Tuning a nanobody against a Parcubacteria dehydrogenase-family protein

The target is a UDP-glucose/GDP-mannose dehydrogenase dimerisation domain-containing protein from the Parcubacteria group. The site combines a helix, a strand and nearby loops, and the binder is a 120-residue nanobody.

Target sequence: MKERQEKHLIIGAGEVGQALFNVLKKHYYVVLRDKDGHKKEKFDVVHIAYPPSKNFVRITRRYNVLYRPRLIIVHSTVPVGTTRKLGRLAVHSPIRGTHTRGHHPGVMRGKKQPTGEQSQSYLGQSLKFFVKYFAGPKAPEAAQYFEKAGIATRVFKKPETTELLKILDTTYLGWNVVFAKEVKRMCDEKGLYFDEVYAIPNRDYNEGYRRFGMPHVIRPVLKAMPGKIGGHCVIQNCDLLDDWLTQIVKERNKKY

Starting nanobody: QVQLVESGGGLVQAGGSLRLSCAASGSVSSLEFMGWYRQAPGKQREVVATSHDPDELYYADSVKGRFTISRDNDKNTVDLQMNNLKPEDTADYYCRAQPAGYGPIGGHYWGQGTQVTVSS

Backbone model:
């Protein structure tokens, strides 16, 4: 049960903000707000859950002045170098989880994509299954708030580490989706079956390594869905890093 | 596997000093993050001070200027020099370490703790 302790403010009432609210409200005094104004009040910890923009640093500094927290936790996926511009009180801690139950951007098993309410429910539930990373000078303090909620954590020194790893986490998925779609295209061209060229061999590969006692050696086994890469995160995050790795995903996606 | 053994706790009068030491043994070559945490009776465990090699230090606001963390990577020890102790510093003090590489998922190692009591 909660005693008076830290006052937490979450700014950004979308899927990420709602998920964080649901995780933290059982343990702390938590206020959730969107970008519209809120009454002036001091908070010990401010959580940033709104998407990146050209003005992200300026807007976040304004909230630092307004609420005077001792700790800012940036959960947003942002360009490398963003969090350090907020000073030593800012910690970067990207979100890891799924927006859809059993549905991955490269695997379509269900009917339609969940709505915002359904999406935030899955995201909130899935957060507890993944290690949450915290990077920056105050990362140890930031991590303990999530450890209280039963979330495993890991601390890194530089915010740039977690900024980059998050962008590349989704870019790696994008590469695998592109690979599967290109294999499908080759199969169609040659009169071959995608499952026989791609899915079956990769499943057998994974089983082989499981039998060998190395269950961590795993290839993703995706479906080659028609059309563009699904969801917002993969392509949106590619825009946050100017590199050939992200460019390949974006360029191929244009052709689908 | 890593084991962490704390020492140096005890009873001290307010205004006094203690030095806590934590020795790490086992597969210690990748411990880049080590630190001291504490838990007072009826309270949650909280971070006190941490050292993240080579040069990143963290101190809780309540101990800044009074406590100093230091590491000896050759001996795999982390020490906490506690000066100007207050009754509010009374707690069980725990050593914590995070491996840089492969280890337990979310991988932190904890010592069993050493008791510090600060009398008025």
């Amino acid at each position: 049960m909660k005693e008076r302790q830290e006052k937490h403010l979450i700014i950004g009432a979308g899927e990420v903000g709602q998920a964080l609210f649901n995780v933290l409200k059982k343990h702390y005094y938590v206020v959730l707000r969107d970008k519209d104004g809120h009454k002036k009040e001091k908070f010990d910890v401010v959580h940033i859950a709104y998407p990146p923009s050209k003005n992200f640093v300026r807007i976040t500094r304004r909230y630092n002045v307004l609420y005077r927290p001792r700790l800012i936790i940036v959960h947003s996926t942002v360009p490398v170098g963003t969090t350090r511009k907020l000073g030593r009180l800012a910690v970067h801690s990207p979100i890891r989880g799924t927006h859809t139950r059993g549905h991955h951007p490269g695997v379509m098993r269900g009917k339609k994509q969940p709505t915002g309410e359904q999406s935030q429910s899955y995201l909130g539930q899935s957060l507890k299954f993944f290690v949450k990373y915290f990077a920056g000078p105050k990362a140890p303090e930031a991590a303990q708030y999530f450890e209280k909620a039963g979330i495993a954590t890991r601390v890194f020194k530089k915010p740039e580490t977690t900024e980059l790893l998050k962008i590349l986490d989704t870019t790696y998925l994008g590469w695998n989706v592109v690979f599967a779609k290109e294999v499908k295209r080759m199969c169609d061209e040659k009169g071959l079956y995608f499952d026989e060229v791609y899915a079956i061999p990769n499943r057998d590969y994974n089983e082989g390594y499981r039998r060998f006692g190395m269950p961590h050696v795993i290839r993703p086994v995706l479906k080659a869905m028609p059309g563009k890469i699904g969801g917002h995160c993969v392509i949106q995050n590619c825009d946050l890093l100017d590199d050939w790795l992200t460019q390949i995903v974006k360029e191929r996606n244009k052709k689908y | 596997q890593v084991q962490l053994v704390e020492s140096g706790g005890g009873l001290v009068q307010a205004g006094g000093s203690l030095r806590l030491s934590c020795a790490a043994s086992g597969s210690v070559s990748s411990l880049e993050f080590m630190g001291w945490y504490r838990q007072a009776p009826g309270k949650q465990r909280e971070v006190v001070a941490t050292s993240h090699d080579p040069d990143e230090l963290y101190y809780a606001d309540s101990v800044k200027g009074r406590f100093t963390i230091s590491r000896d990577n050759d001996k795999n020890t982390v020490d906490l020099q506690m000066n100007n102790l207050k009754p509010e510093d009374t707690a069980d003090y725990y050593c914590r370490a995070q491996p840089a590489g492969y280890g337990p998922i979310g991988g932190h190692y904890w010592g069993q703790g050493t008791q510090v009591t600060v009398s008025s």

All structures and outcomes here come from computational prediction, not from measurement. Residues are numbered sequentially along each chain, not by an antibody scheme.

In the starting model, the nanobody's CDR1 loop touches target Pro140 and Val155, its CDR2 reaches from target Glu141 to Lys157, and its CDR3 follows the target strand from Thr153 to Val155. Framework residues meet the helix. Each candidate is built on and compared with the baseline, the best design so far, and every substitution is in the nanobody.

Does the Thr50→Leu + Gln98→Ala + Gly106→Ser candidate hold on to the target more tightly? Prediction: seemingly not; its grip loosens greatly.

In the baseline, CDR2's Thr50 rests on target Pro140, while CDR3's Gln98 lies against target Arg154 and Val155 and hydrogen-bonds to the Val155 backbone. Binder Gly106 only grazes the site. The candidate has no reliable modelled position. Alanine cannot make glutamine's side-chain hydrogen bond, a plausible cost, but any of the three substitutions could be responsible.

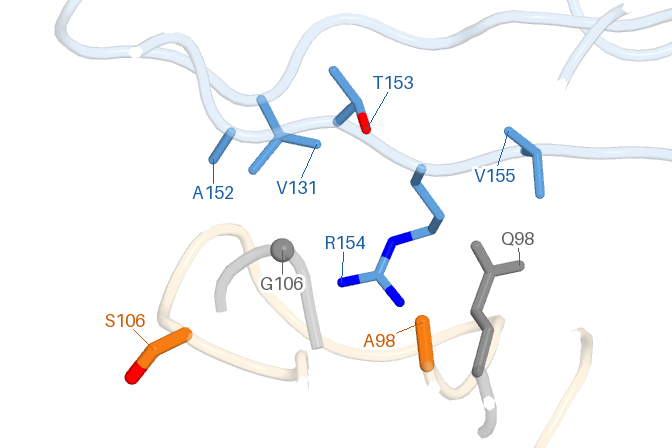
Gln98→Ala and Gly106→Ser near target Thr153, Arg154 and Val155, with old side chains in gray, new ones in orange and target residues in blue. Throughout, dashed lines are the polar contacts of just the one model drawn; some don't hold up in repeat predictions, and the text doesn't count them.

Does the Tyr58→Arg candidate gain or lose affinity for the target? Prediction: it loses a great deal.

Tyr58 in CDR2 sits against target Lys138, Pro140 and Glu141, and hydrogen-bonds to that glutamate. With arginine, the model cannot place the nanobody with confidence. Arginine could in principle pair with the glutamate, but it probably replaces the aromatic ring poorly and brings a positive charge close to the lysine.

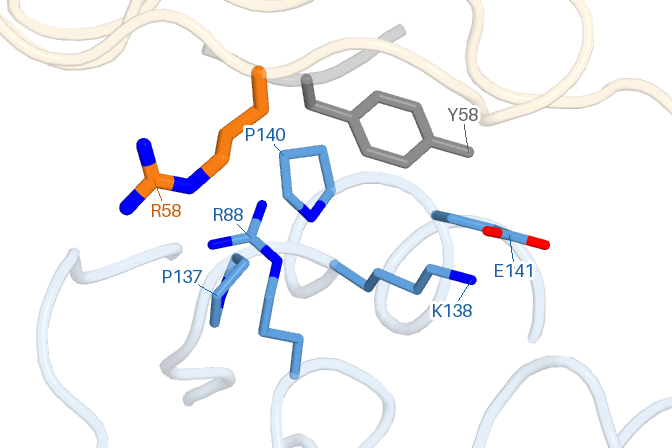
Tyr58→Arg beside target Lys138, Pro140 and Glu141.

Tighter or looser binding after Phe33→Ile + His52→Glu + Pro104→Tyr? Prediction: much looser.

Phe33 in CDR1 spans target Pro140 and Val155, and His52 in CDR2 covers target Val155, Phe156 and Lys157. Pro104 in CDR3 merely brushes target Arg154. No dependable complex emerges for the candidate. Removing two rings from a largely nonpolar patch may be the problem, though neither removal is tested alone.

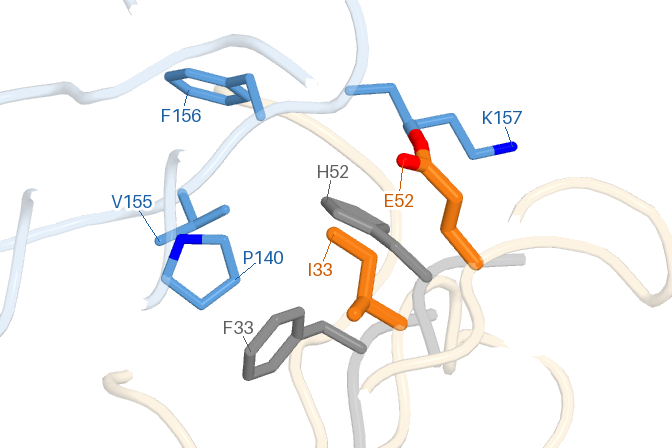
His52→Glu and Phe33→Ile with target Pro140, Val155, Phe156 and Lys157.

Hypothetically, would Pro99→Lys make this nanobody worse at binding or better? Prediction: far worse.

Pro99 in CDR3 hydrogen-bonds through its backbone to target Arg154. Lysine could offer the same backbone oxygen, yet the candidate's placement becomes uncertain. A positive charge near the arginine may be unwelcome, but the contacts do not establish a cause.

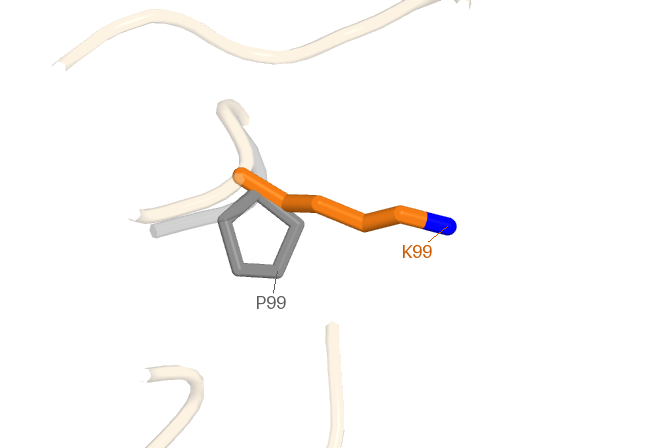
Pro99→Lys, with no target residue close enough to be drawn.

Up, down or flat: where does binding go after His52→Tyr + Pro54→Arg + Glu56→Gln? Prediction: up.

All three lie in CDR2. Tyr52 keeps histidine's contacts with target Val155, Phe156 and Lys157, using a larger ring. Gln56 gives up glutamate's salt bridge to target Arg88, stays against Pro137 and Lys157, and adds hydrogen bonds to the target backbone at Gly136 and Lys157. An amide can donate such bonds, which a charged carboxylate cannot.

Arg54 finds no lasting contact where proline had skimmed target Lys157, and binder Asp53 trades a backbone hydrogen bond to that lysine for a salt bridge. The gain belongs to the set, and all three substitutions enter the baseline.

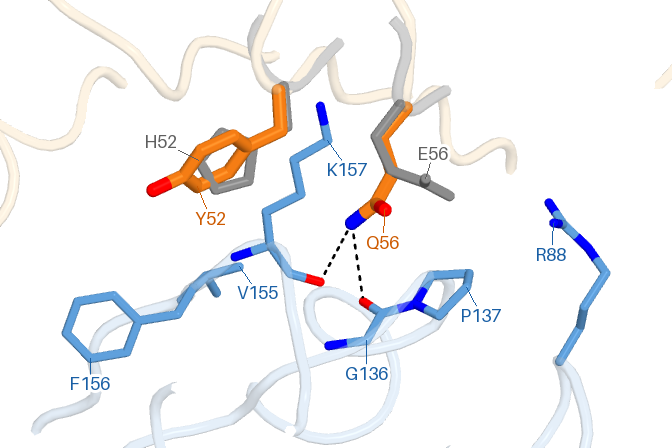
Glu56→Gln and His52→Tyr among target Arg88, Gly136, Pro137, Val155, Phe156 and Lys157.

Does Phe33→Leu + Asp53→Glu + Gly106→Gln give a firmer hold on the target? Prediction: seemingly not; the hold is much weaker.

Leu33 still touches target Val155 but loses phenylalanine's contact with Pro140. Glu53 preserves the salt bridge to target Lys157, and Gln106 remains peripheral. Elsewhere, binder Glu32 pairs with target Arg154 and binder Val47 meets target Glu141, without rescuing the result. The lost proline contact is a reasonable, unproven suspect.

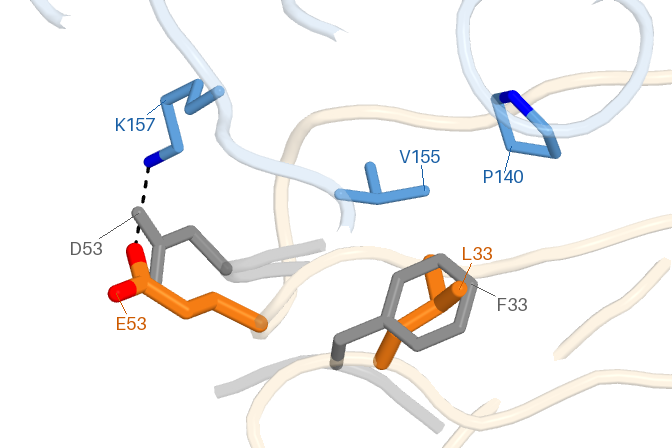
Phe33→Leu and Asp53→Glu with target Pro140, Val155 and Lys157.

Is affinity gained or lost with Pro99→Tyr? Prediction: it is gained.

Tyr99 keeps the backbone hydrogen bond to target Arg154. The new contacts appear further along CDR3, where Ile105 settles against target Val131 and Ala152, a good nonpolar match. Tyrosine may therefore act indirectly, by shaping the loop. Simply removing proline is unlikely to be enough, given how lysine fares. Tyr99 joins the baseline.

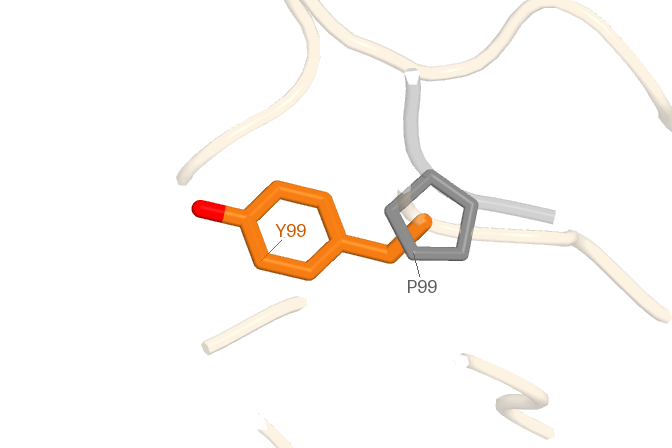
Pro99→Tyr, with no target residue near enough to appear.

Is binding tighter or looser after Gly106→Ala? Prediction: looser.

Glycine at this CDR3 position only skims target Val131, Thr153 and Arg154. Alanine gains a backbone hydrogen bond to Arg154, but its neighbour Ile105 loses contact with target Ala152. The added methyl group may shift the loop, costing more in packing than the new bond returns.

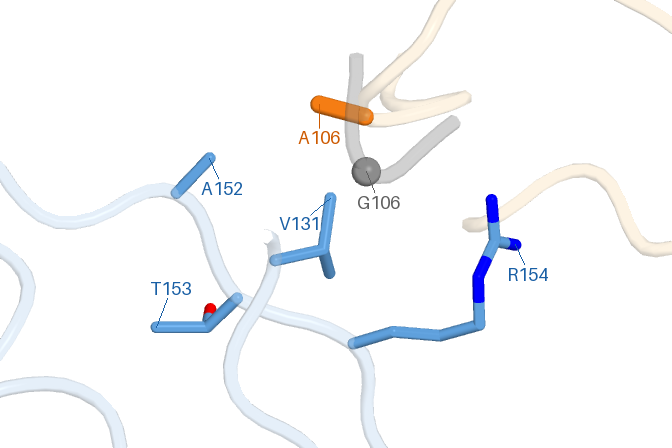
Gly106→Ala near target Val131, Ala152, Thr153 and Arg154.

Would Gln98→Tyr make for a worse binder or a better one? Prediction: a much worse one.

Gln98 fits against target Arg154 and Val155 and hydrogen-bonds to the strand's backbone. With tyrosine, no convincing bound arrangement is found. The bulky ring probably cannot reproduce the amide's geometry, and the earlier loss in the candidate carrying Ala98 is consistent with a need for glutamine.

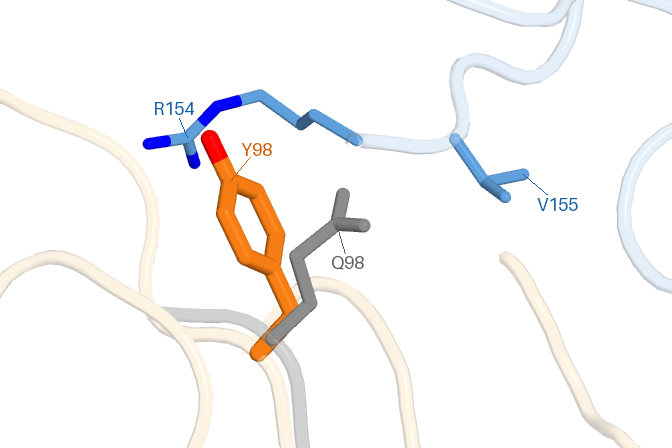
Gln98→Tyr laid onto the baseline pose, beside target Arg154 and Val155.

Up, down or flat: binding after Tyr102→Trp? Prediction: roughly flat.

Both residues lean on target His216 from CDR3. Either aromatic ring appears to serve, and the larger one brings no evident benefit. The baseline keeps Tyr102.

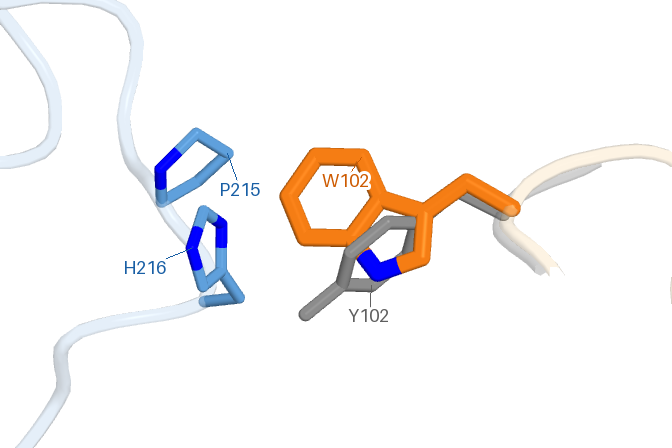
Tyr102→Trp next to target Pro215 and His216.

Does the His108→Asn candidate grip the target more tightly? Prediction: seemingly not; its grip stays similar.

Asparagine retains this CDR3 position's hydrogen bond to the backbone of target Thr153, suggesting that a polar group matters more than a ring. Binder Arg96 gains a hydrogen bond to Thr153, and the backbone of binder Gly106 gains one to target Arg154, with no clear net effect. His108 stays.

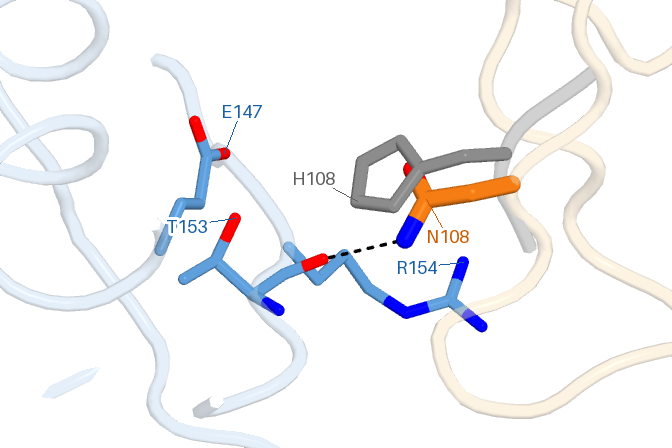
His108→Asn with target Glu147, Thr153 and Arg154.

Does Thr50→Val + Arg96→His + Tyr102→Ile gain or lose affinity? Prediction: it loses heavily.

The nanobody sits differently on the target. CDR3's Arg96 forms a salt bridge with target Glu147 in the baseline, whereas His96 lies against target Pro140. Val50 leaves that proline and only grazes target Pro137, and Ile102 leaves target His216 for a faint contact with Arg154. Shorter and mostly neutral, histidine is a poor stand-in for arginine, but the rearrangement cannot be pinned on one substitution.

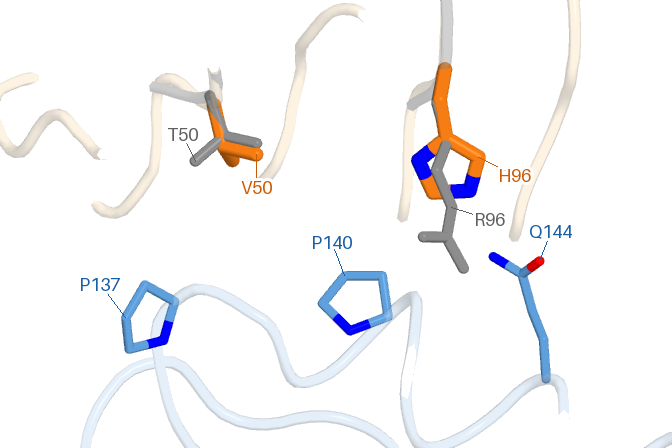
Arg96→His and Thr50→Val near target Pro137, Pro140 and Gln144, with the baseline laid onto the candidate's pose.

Tighter or looser after Gly107→Pro? Prediction: far looser.

Gly107 in CDR3 makes only a glancing contact with target Arg154, yet the proline candidate has no trustworthy docking position. So little contact does not explain the loss. Proline may forbid a backbone shape that glycine allows.

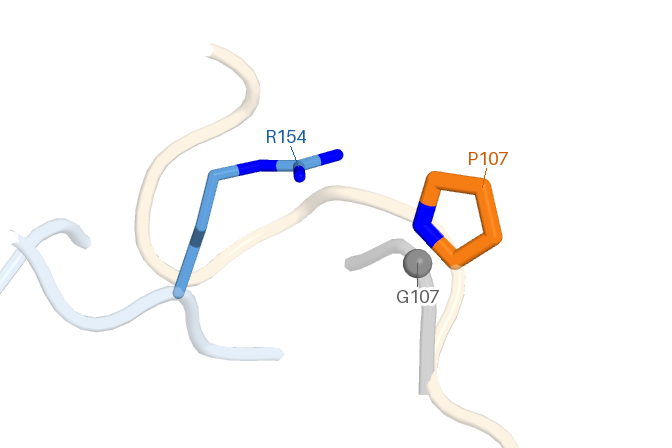
Gly107→Pro laid onto the baseline pose, near target Arg154.

Hypothetically, is binding worse or better with Asp55→Asn + Tyr99→Trp + Tyr102→Leu? Prediction: much worse.

Neutral Asn55 in CDR2 loses aspartate's salt bridge to target Lys157, and Leu102 loses tyrosine's contact with target His216. Trp99 keeps the backbone bond to target Arg154, but binder Ile105 slips off target Ala152. Several supports go at once, so their separate costs are unknown.

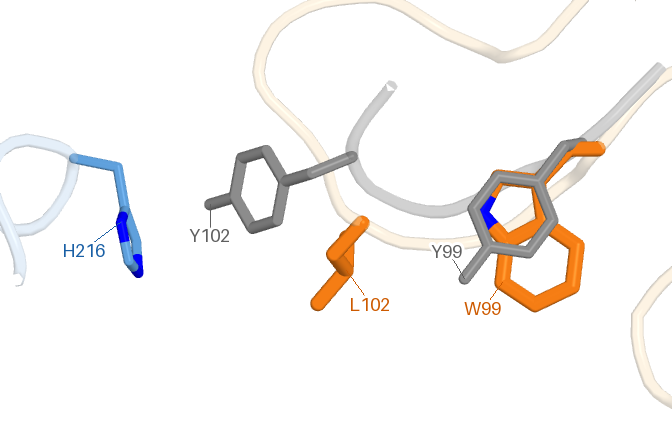
Tyr99→Trp and Tyr102→Leu with target His216.

Does binding go up, go down or stay flat after Gln56→Asp + Ile105→Gly + His108→Asn? Prediction: sharply down.

The model yields no reliable complex. Aspartate lacks the amide that Gln56 offers to the backbone of target Gly136 and Lys157, and glycine has no side chain to lay against target Val131 and Ala152. Since His108→Asn alone keeps its hydrogen bond and changes little, suspicion falls on the other two.

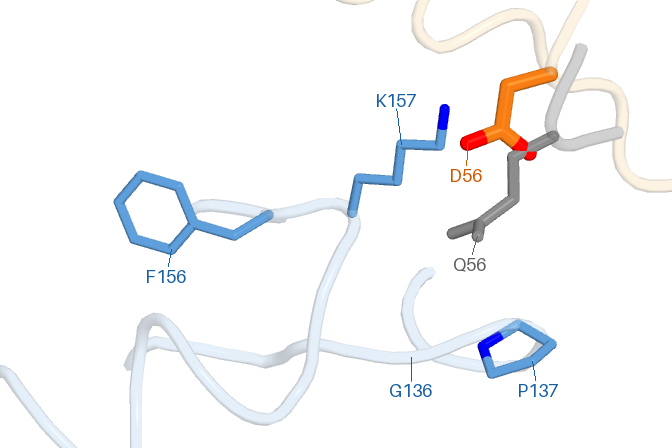
Gln56→Asp beside target Gly136, Pro137, Phe156 and Lys157.

Does the Phe33→Ile + Tyr52→Met + Asp53→Met candidate hold on more tightly? Prediction: seemingly not; its grip weakens greatly.

These substitutions remove the rings covering target Pro140, Val155 and Phe156, along with an acid that pairs with target Lys157. The candidate's position is too uncertain to read new contacts. All three replacements are hydrophobic, which suggests that greasiness alone cannot stand in for shape and charge.

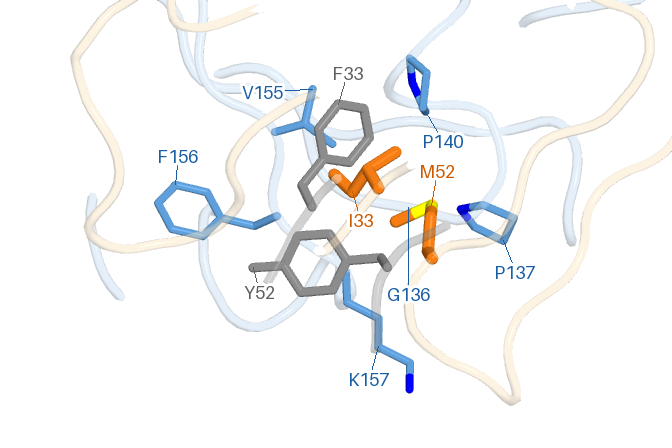
Tyr52→Met and Phe33→Ile among target Pro140, Val155, Phe156 and Lys157.

Does the nanobody gain or lose affinity with Asp55→Gly? Prediction: it loses a great deal.

Asp55 forms a salt bridge with target Lys157, and with glycine the model no longer settles on a binding arrangement. Losing the charge is a likely cause, in keeping with the candidate carrying Asn55, although glycine may also make CDR2 too flexible.

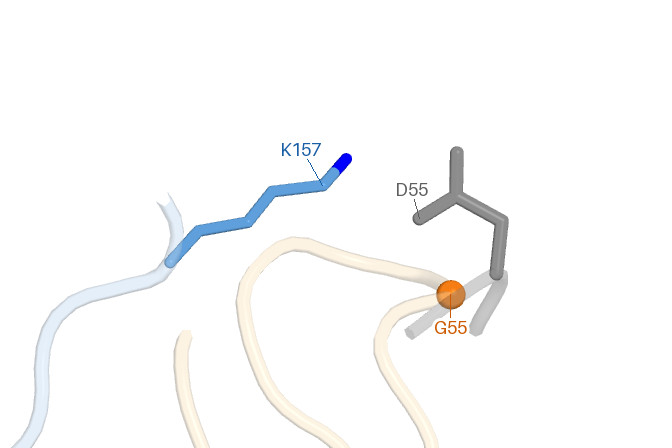
Asp55→Gly laid onto the baseline pose, beside target Lys157.

The best design overall carries His52→Tyr + Pro54→Arg + Glu56→Gln + Pro99→Tyr. It is predicted to bind far better than the starting nanobody, and its interface is modelled with confidence.

Final nanobody: QVQLVESGGGLVQAGGSLRLSCAASGSVSSLEFMGWYRQAPGKQREVVATSYDRDQLYYADSVKGRFTISRDNDKNTVDLQMNNLKPEDTADYYCRAQYAGYGPIGGHYWGQGTQVTVSS

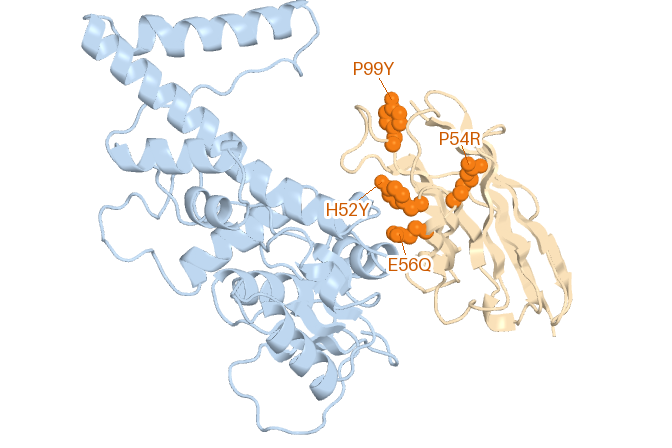
The whole final complex, with the target in pale blue, the nanobody in pale orange and the side chains that differ from the start as orange spheres.

So what does this target want? The predictions favor aromatic rings over target Pro140 and the stretch from Val155 to Lys157, supplied by binder Phe33, Tyr52 and Tyr58. Of these, only position 58 is tested alone. Around target Lys157, they favor acids at binder positions 53 and 55, with firmer evidence for 55, and an amide at 56 that reaches the target backbone.

Along the strand, the favored binder offers hydrogen bonds from Gln98 and from histidine or asparagine at 108. It has tyrosine at 99, tyrosine or tryptophan at 102 against target His216, and nonpolar Ile105 against target Val131 and Ala152. On the helix, it keeps Arg96 paired with target Glu147, supported by binder Gln44, Val47 and Thr50.

The predictions argue against arginine at binder position 58, lysine at 99, tyrosine at 98 and removal of the acid at 55. They also favor leaving Gly106 and Gly107 alone: these residues hardly touch the target, but they may let CDR3 take the shape its other contacts need.